# Mutating a minibinder against primosomal protein N'

The target was the primosomal protein N' 3' DNA-binding domain-containing protein from Candidatus Margulisiibacteriota.

Target sequence, possibly a single domain: MKFVEVLINKSKIYTYQVPAHLEKDILVGSEIEVPLRSKQTIGYVLNFVPTPEFPTKDISQIKRAARVFDEALVKLAEWMAQYYRCYLSTALKAILPKEK

Starting binder sequence: GVDLSNLSEDSRKKVEKAKRIAREELERNGVSYKSIHGRFIKGKPDVIFLGFEYLNPSGKYPRVRFVFSDEDDMIKVLKKFVEIVKESQ

A model of the two together, with the target as the first chain:
């Protein structure tokens, strides 16, 4: 079973389970659709994590086959967030290209 | 006097310097890259946008961008970026 931390909005990081049929296609940097409260929301996969000790919902689908970023950019964003004392989402937005 | 031309020229020089620094850092460290692009932001002459594509371990050229208002910060971030990219290869 695979679990991922997902960046939603500007600063929220939530954990979701990866359904078996998506396990081969999901990568760090994937743009995905996930349930949050009562609606579907767009998020970005930040990393894979061990099985959490709390219940999780499943990722609904992968929105883009191609990665938006890779592990190197996540590590850079994490370092920048500490360096500038800002949210990780702020650092990611500062280093990632704008979507068309 | 029109100071707008001096501000525009200052900003342009800062952008060209930033592109040069990025190119030198990437080349010094053997990081393959493409399309180094730089701009200043109208109304914010001290803020520089810098972007480029770099070769990652998957053989792809993802694009990264940076926004800086301080050259020393830019150099630190670029050096850290290169360090991380090299560790991933």
């Amino acid at each position: 079973m695979k679990f991922v931390e997902v960046l939603i909005n500007k600063s929220k990081i939530y954990t979701y389970q990866v359904p078996a049929h998506l396990e081969k296609d999901i990568l760090v940097g994937s743009e995905i659709e996930v349930p949050l409260r009562s609606k579907q929301t767009i998020g970005y996969v930040l990393n894979f994590v061990p099985t959490p000790e709390f219940p999780t919902k499943d990722i609904s689908q992968i929105k883009r086959a191609a990665r938006v970023f890779d592990e190197a950019l996540v590590k850079l964003a994490e370092w920048m967030a500490q360096y500038y004392r800002c949210y990780l989402s702020t650092a990611l937005k500062a280093i990632l290209p704008k979507e068309k | 006097g029109v100071d707008l031309s001096n501000l525009s020229e200052d900003s342009r020089k800062k952008v060209e310097k930033a592109k040069r620094i990025a190119r030198e850092e990437l080349e010094r460290n053997g990081v393959s890259y493409k399309s180094i692009h730089g701009r200043f932001i109208k109304g914010k002459p001290d803020v520089i946008f810098l972007g480029f594509e770099y070769l990652n371990p998957s053989g792809k050229y993802p694009r990264v961008r940076f926004v800086f208002s301080d050259e020393d910060d830019m150099i630190k971030v670029l050096k850290k970026f290169v360090e991380i990219v090299k560790e991933s290869q």

Every structure and binding outcome here was computed, and none was measured.

1. The D73M+V77Y variant showed greatly reduced predicted binding. Both positions lay on the binder's second helix, where D73 had hydrogen-bonded to target Y83 and V77 had rested against target W79 and Y84. Methionine cannot reproduce aspartate's hydrogen bonding, and tyrosine needs far more room than valine, so either could have been responsible. The variant could not be placed reliably on the target, and the starting sequence remained the working design.

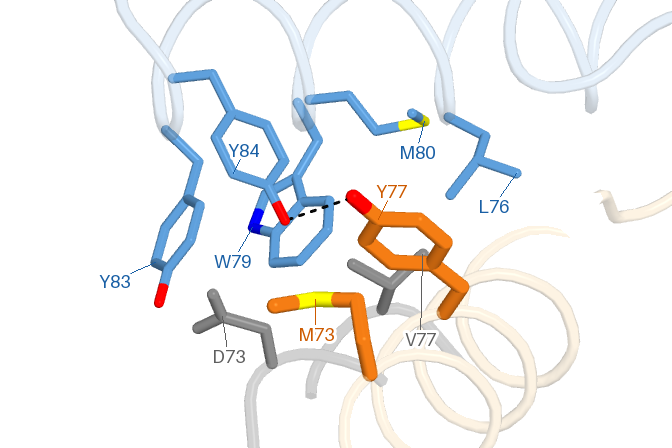
D73M and V77Y near target W79, Y83 and Y84, with old side chains in gray, new ones in orange and target residues in blue. Dashes in these pictures mark polar contacts in a single prediction; the description keeps to bonds found in a majority of the models.

2. With V64W+V77M included, the binder was predicted to underperform the working design. On the binder's third strand, V64 had touched target L73, and tryptophan reached target L76 and I95 as well. The binder's M77 kept target W79 and Y84 and added M80. Broader hydrophobic contact thus brought no benefit, perhaps because the larger side chains crowded the interface. Neither mutation was kept.

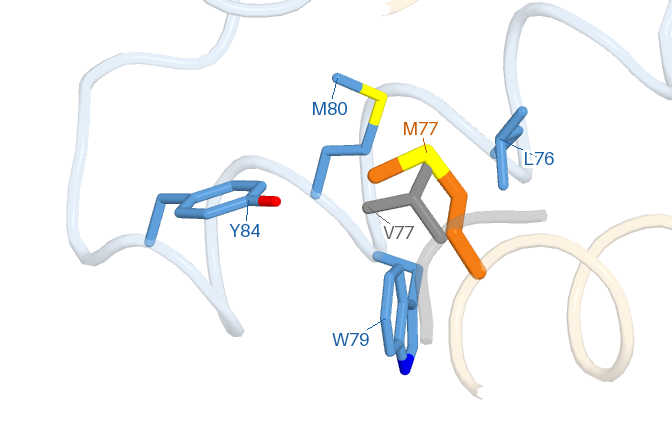
V77M beside target L76, W79, M80 and Y84.

3. The binder was changed by D73L+K80H, and what followed for predicted binding was severe impairment. Leucine removed the group that had hydrogen-bonded to target Y83. Farther along the second helix, histidine put a short ring in place of the flexible lysine chain that had lain against target W79. No dependable model of the complex emerged, so the two effects could not be separated, and the pair was dropped.

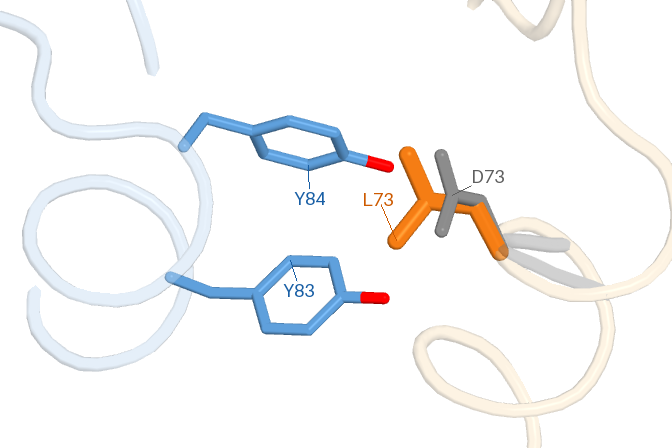
D73L near target Y83 and Y84, with the variant overlaid on the earlier design's pose.

4. The F66T+I84E variant was judged strongly detrimental to predicted binding. The binder's F66, on the third strand, had contacted target L76, while I84, on the second helix, had sat against target A72, K75 and L76. Both mutations brought polar groups to a largely hydrophobic patch, and burying a glutamate is usually costly. That remained an inference, since the variant's position on the target was uncertain. It was discarded.

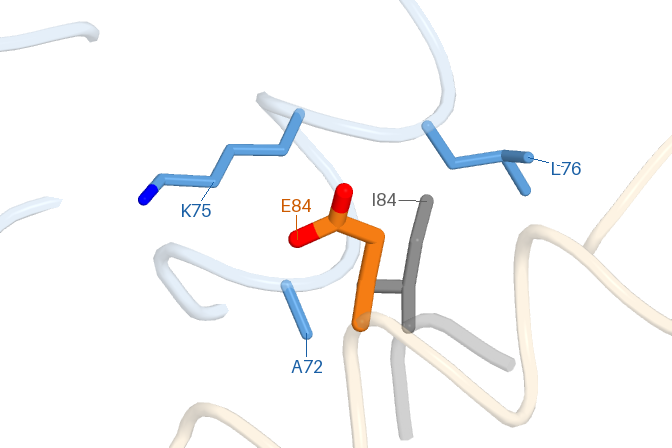
I84E beside target A72, K75 and L76.

5. The R65I+E87A variant showed much weaker predicted binding. The binder's R65, on the third strand, had hydrogen-bonded to the backbone of target K93 and L96 and paired its own backbone with target I95. Isoleucine has no side-chain donors to offer a backbone carbonyl. The binder's E87, on the second helix, had made no consistent target contact, making the arginine the likelier loss, although no trustworthy complex was available to check this. Both mutations were rejected.

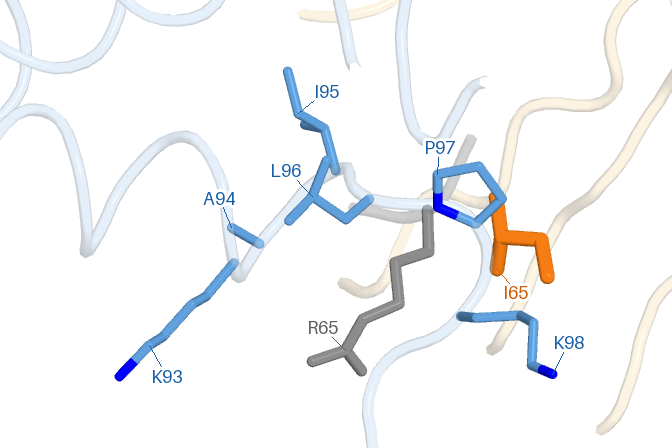
R65I beside the target stretch from K93 to K98.

6. Carrying R65E+K80Q, the binder was expected to fall short of the working design. Glutamate reversed the charge at binder position 65 and, like isoleucine, could not donate hydrogen bonds to the target backbone. Glutamine shortened and neutralized the side chain that had lain against target W79. The binding arrangement was again unresolved, and the working design stayed as it was.

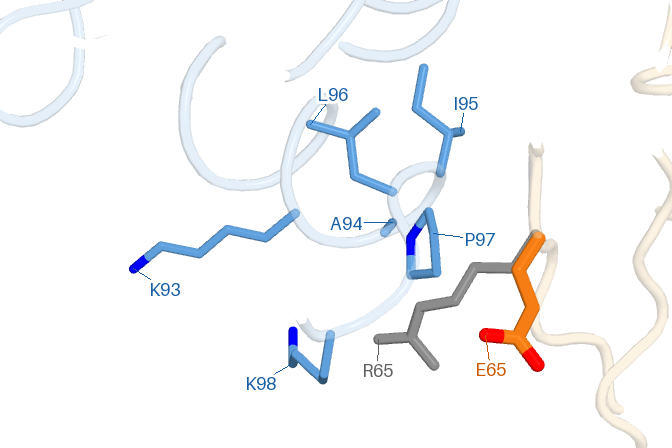
R65E beside the target stretch from K93 to K98.

7. The binder was changed by D10E+P62I, and the predicted result was enhanced binding. On the third strand, P62 had only grazed target D70, whereas isoleucine settled against both F69 and D70 in that target loop. A branched hydrophobic side chain suits an aromatic neighbor, and isoleucine also favors strands more than proline does. Binder position 10, on the first helix, made no regular target contact before or after. This pointed to I62 without isolating it, and both mutations entered the working design.

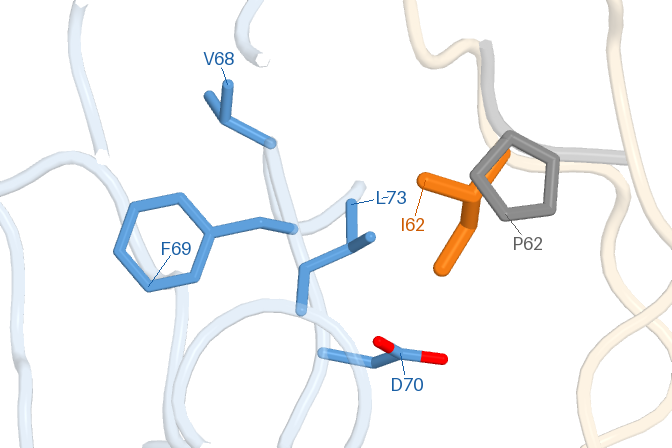
P62I beside target V68, F69, D70 and L73.

8. The I62M+D73S variant was judged inconsequential for predicted binding. Methionine preserved the contacts with target F69 and D70. Serine kept the hydrogen bond to target Y83, though with less packing, and the binder's K80 lost a contact with target L76. Set beside the methionine and leucine variants at binder position 73, this suggested that hydrogen bonding mattered more there than negative charge. The working design retained I62 and D73.

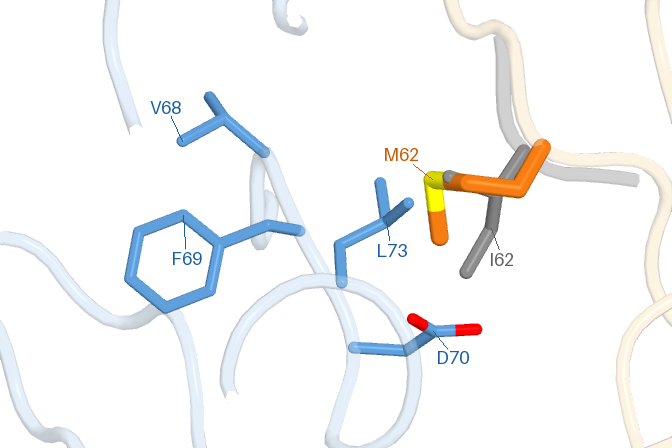
I62M beside target V68, F69, D70 and L73.

9. The I62Y+F81I variant showed reduced predicted binding. Tyrosine added target V68 to the contacts with F69 and D70. On the second helix, F81 had spanned target L73 and L76, but isoleucine reached only L76. The binder's R65 also lost its backbone pairing with target I95 and its packing against I95 and L96. Either a bulkier strand residue or a smaller helix residue may have shifted the binder, and neither was carried forward.

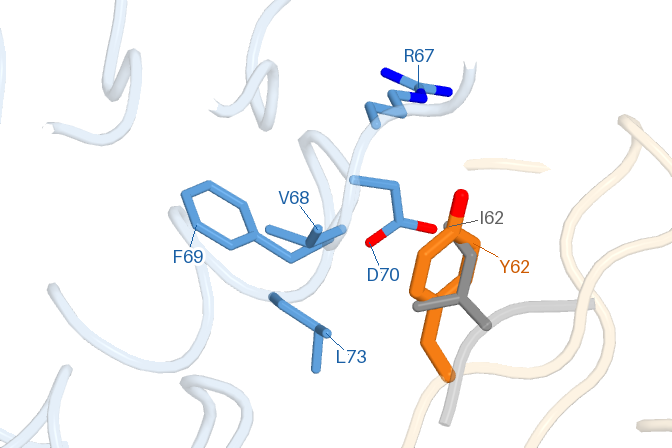
I62Y beside target V68, F69, D70 and L73.

10. With Y54R+V77T included, the binder was predicted to trail the working design by a wide margin. On the second strand, Y54 had hydrogen-bonded to target D70 while leaning on target L73. Arginine can pair with aspartate but lacks tyrosine's aromatic ring. Threonine kept valine's shape while introducing a hydroxyl near target W79. The modelled complex was too uncertain to reveal which mattered, and the pair was set aside.

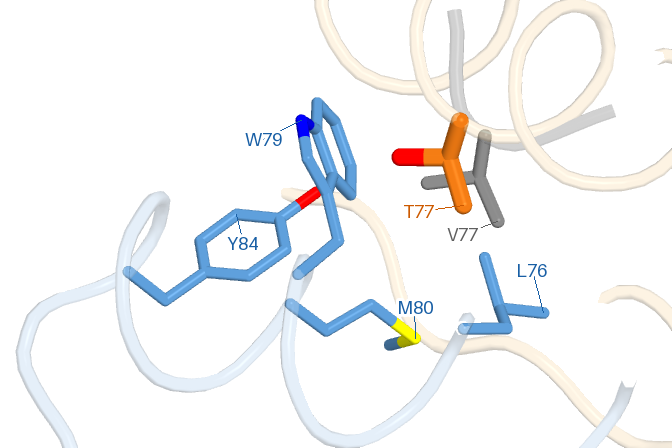
V77T beside target L76, W79, M80 and Y84.

11. The binder was changed by R65F+F81I, and predicted binding was sharply impaired. Phenylalanine at binder position 65 touched only target P97, giving up arginine's hydrogen bonds and packing along target I95, L96 and K98. The binder's I81 again missed target L73, and its F66 lost target L76 and I95. A new salt bridge from binder E87 to target K75 did not compensate, nor did removing the like-charge pairing of arginine with target K98. The variant was discarded.

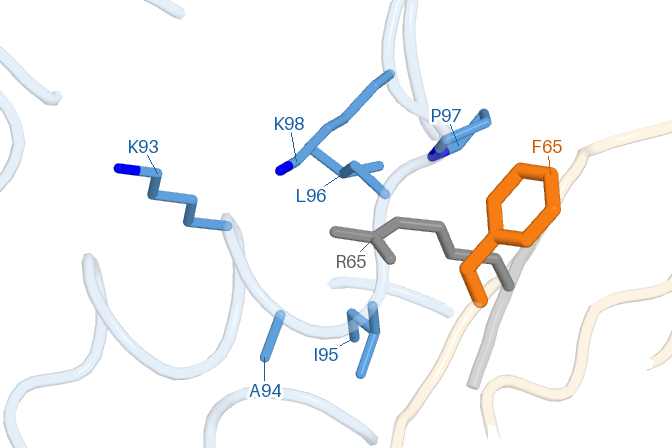
R65F beside target I95, L96, P97 and K98.

12. The Y54S+F81L variant was judged highly detrimental to predicted binding. Serine, despite its hydroxyl, was apparently too short to hold target D70 or L73, and leucine kept target L76 but not L73. The losses spread: binder N56 no longer hydrogen-bonded to target D70, and binder R65 lost its hydrogen bond to the backbone of target L96. The two aromatic rings had plausibly helped seat the sheet against the target, and both stayed in the working design.

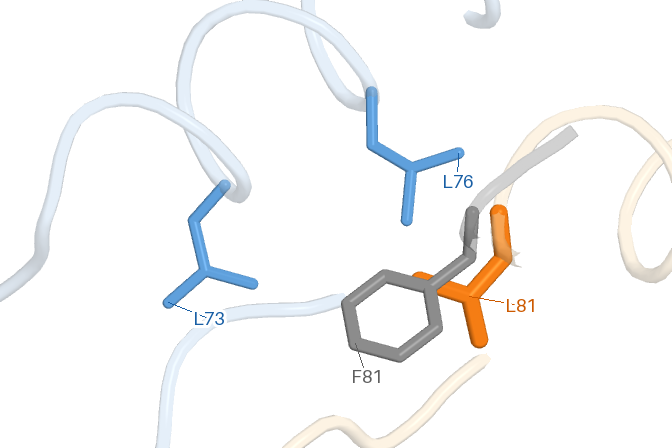
F81L beside target L73 and L76.

13. The V64L+F66M variant showed improved predicted binding. On the third strand, leucine kept valine's contact with target L73 but not with I95. Methionine made no persistent target contact where F66 had touched target L76 and I95. Elsewhere, binder I62 gained target R67 and L73, while binder Y54 lost L73. These contacts did not readily explain the gain, though the strand may have settled more comfortably. Both mutations joined the working design.

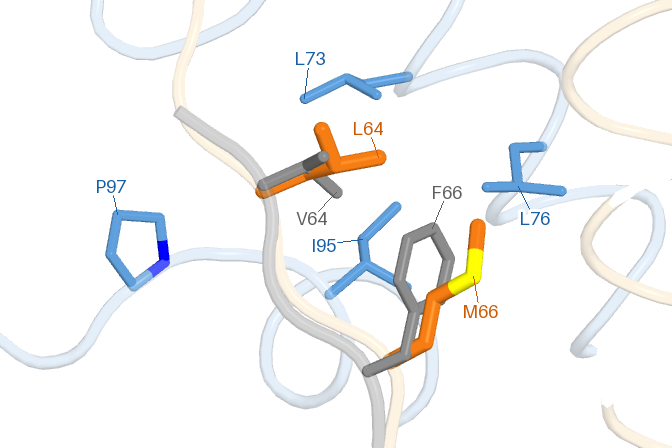
V64L and F66M near target L73, L76, I95 and P97.

14. Carrying V77I+K80H, the binder was expected to bind less well than the working design. The binder's V77 by now only brushed target L76, W79, M80 and Y84, and isoleucine pressed against all of them. Histidine kept target W79 but lost the contact lysine had made with L76. Filling the space around binder position 77 was therefore not enough, either because it crowded the site or because histidine cost more. Neither mutation was kept.

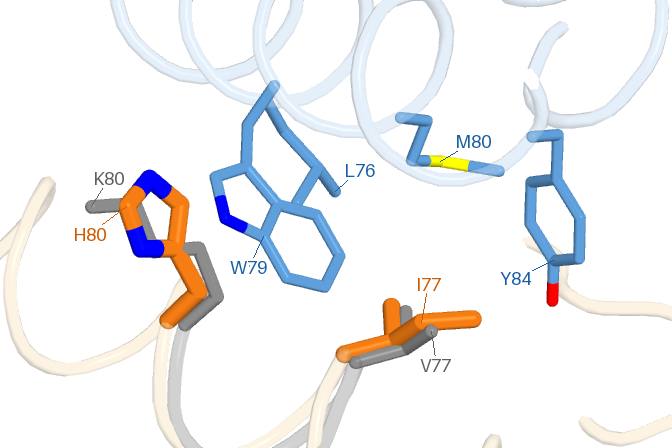
V77I and K80H beside target L76, W79, M80 and Y84.

15. The binder was changed by K60E+S88L, and what followed was an enhancement of predicted binding. Neither original residue had engaged the target consistently. On the third strand, E60 formed a salt bridge with target R67, supplying an opposite charge where lysine had carried a like one. At the end of the second helix, L88 lay against target E71, A72 and K75, whose side-chain carbons can suit a leucine. Binder I62 traded target R67 for F69, and binder F81 lost target L73. Either mutation could have helped, and both entered the working design.

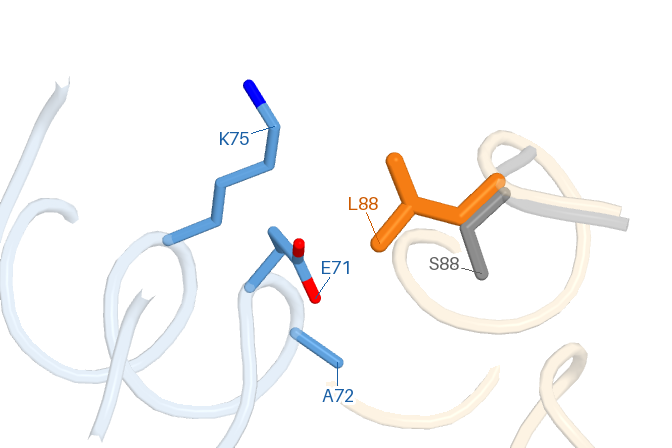
S88L beside target E71, A72 and K75.

16. The G43D+F81Y variant was judged detrimental to predicted binding. Binder position 43, in a loop, had no lasting target contact with either residue. Tyrosine kept target L76 and added A72, while binder Y54 lost its packing against target D70. The added hydroxyl may have been unwelcome on this hydrophobic surface, but losing a flexible glycine could also have strained the loop. The pair was dropped.

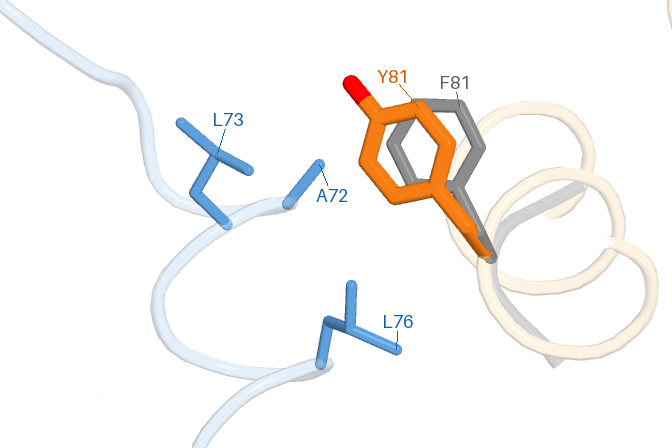
F81Y beside target A72, L73 and L76.

17. The K76R+K80R variant showed essentially unchanged predicted binding. On the second helix, K76 had rested against target Y83. Arginine added a hydrogen bond to that residue and reached target W79, but binder D73 lost its own hydrogen bond to Y83. The binder's R80 matched lysine's contacts with target L76 and W79. Long, positively charged side chains seemed interchangeable beside these aromatic rings, and the lysines were retained.

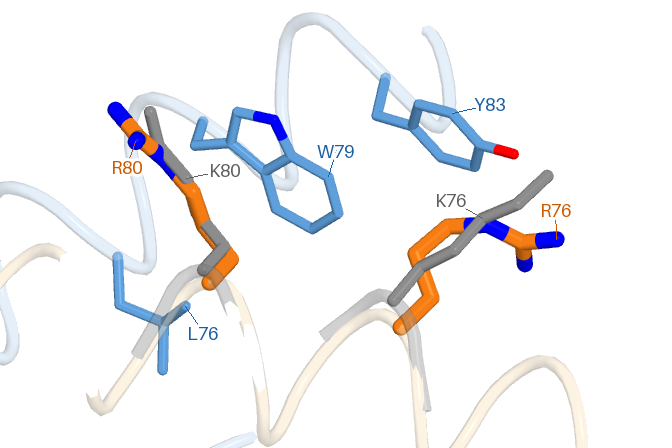
K76R and K80R beside target L76, W79 and Y83.

18. With K80H+F81Y included, the binder was predicted to fall far below the working design. Histidine again kept target W79 and lost L76, while tyrosine touched target A72 and L73 as well as L76. The contacts alone did not account for so large a drop. Both mutations had appeared in weaker variants before, so their costs may have accumulated around target L76. Neither was adopted.

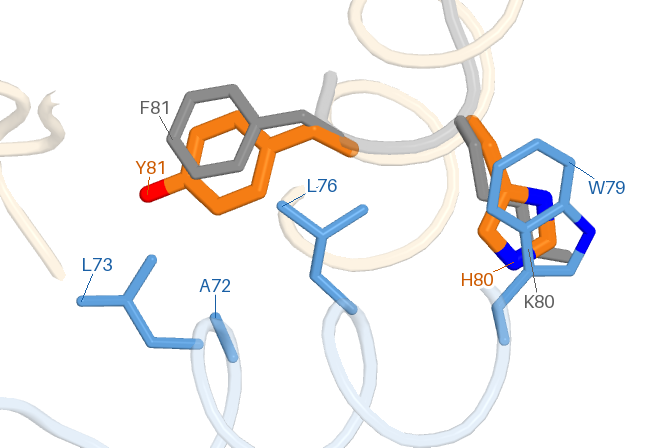
K80H and F81Y beside target A72, L73, L76 and W79.

19. The binder was changed by I62M+F81Q, and the predicted consequence was severely impaired binding. Methionine kept target F69 and D70 but lost L73, and glutamine still touched target L76, now with a polar side chain. Binder R65 lost its backbone pairing with target I95, binder R63 lost target P97, and binder Y54 lost its packing against target D70. Because M62 had been tolerated in step 8, glutamine was the likelier cause. The working design was unchanged.

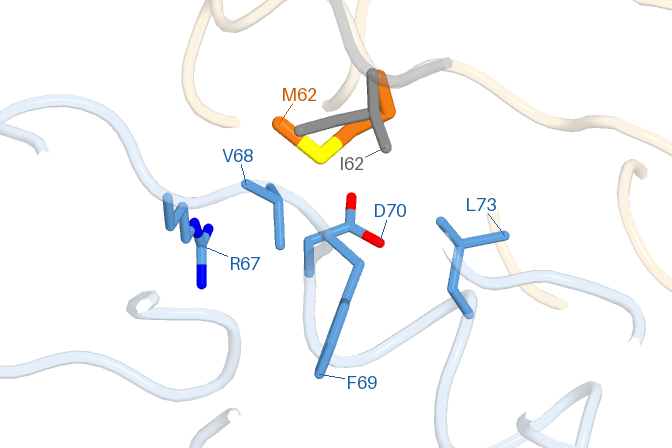
I62M beside target R67, F69, D70 and L73.

The best design overall was the one from step 15, carrying D10E+K60E+P62I+V64L+F66M+S88L. It was predicted to bind far better than the starting design, with a confidently modelled interface.

Final binder sequence: GVDLSNLSEESRKKVEKAKRIAREELERNGVSYKSIHGRFIKGKPDVIFLGFEYLNPSGEYIRLRMVFSDEDDMIKVLKKFVEIVKELQ

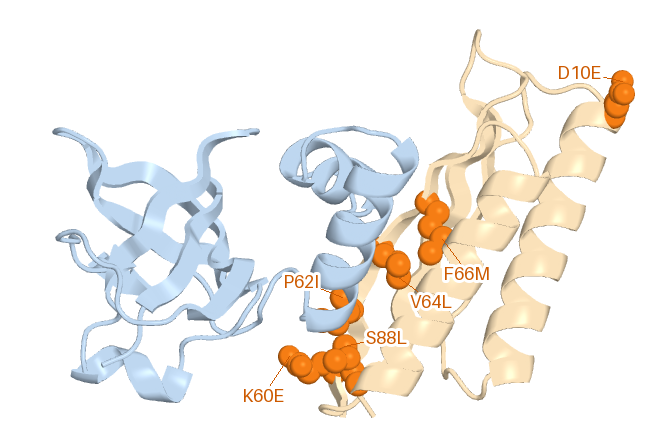
The final complex, with the target in pale blue, the binder in pale orange and side chains that differ from the start as orange spheres.

Mutations were always tested in pairs, so preferences at single positions remained inferences. On the binder's sheet, the predictions favored Y54 and N56 hydrogen-bonding to target D70, an acidic residue at 60 facing target R67, and medium-sized aliphatic side chains at 62 and 64 against target F69 and L73. They also favored R65 gripping the target backbone at I95 and L96, despite the like charge of target K98 nearby.

On the binder's second helix, the predictions favored a small hydrogen-bonding residue at 73 for target Y83, lysine or arginine at 76 and 80 along target Y83 and W79, and valine at 77. Binder F81 and I84 covered target L76, and L88 extended that hydrophobic face toward target E71, A72 and K75.

The changes to avoid, as predicted, were replacing the binder's Y54, R65, V77 or F81, or introducing a hydrophobic residue at 73, histidine at 80 or a charge at 84. Larger side chains with broader contact, as at binder positions 62, 64 and 77, often appeared in variants predicted to bind less well.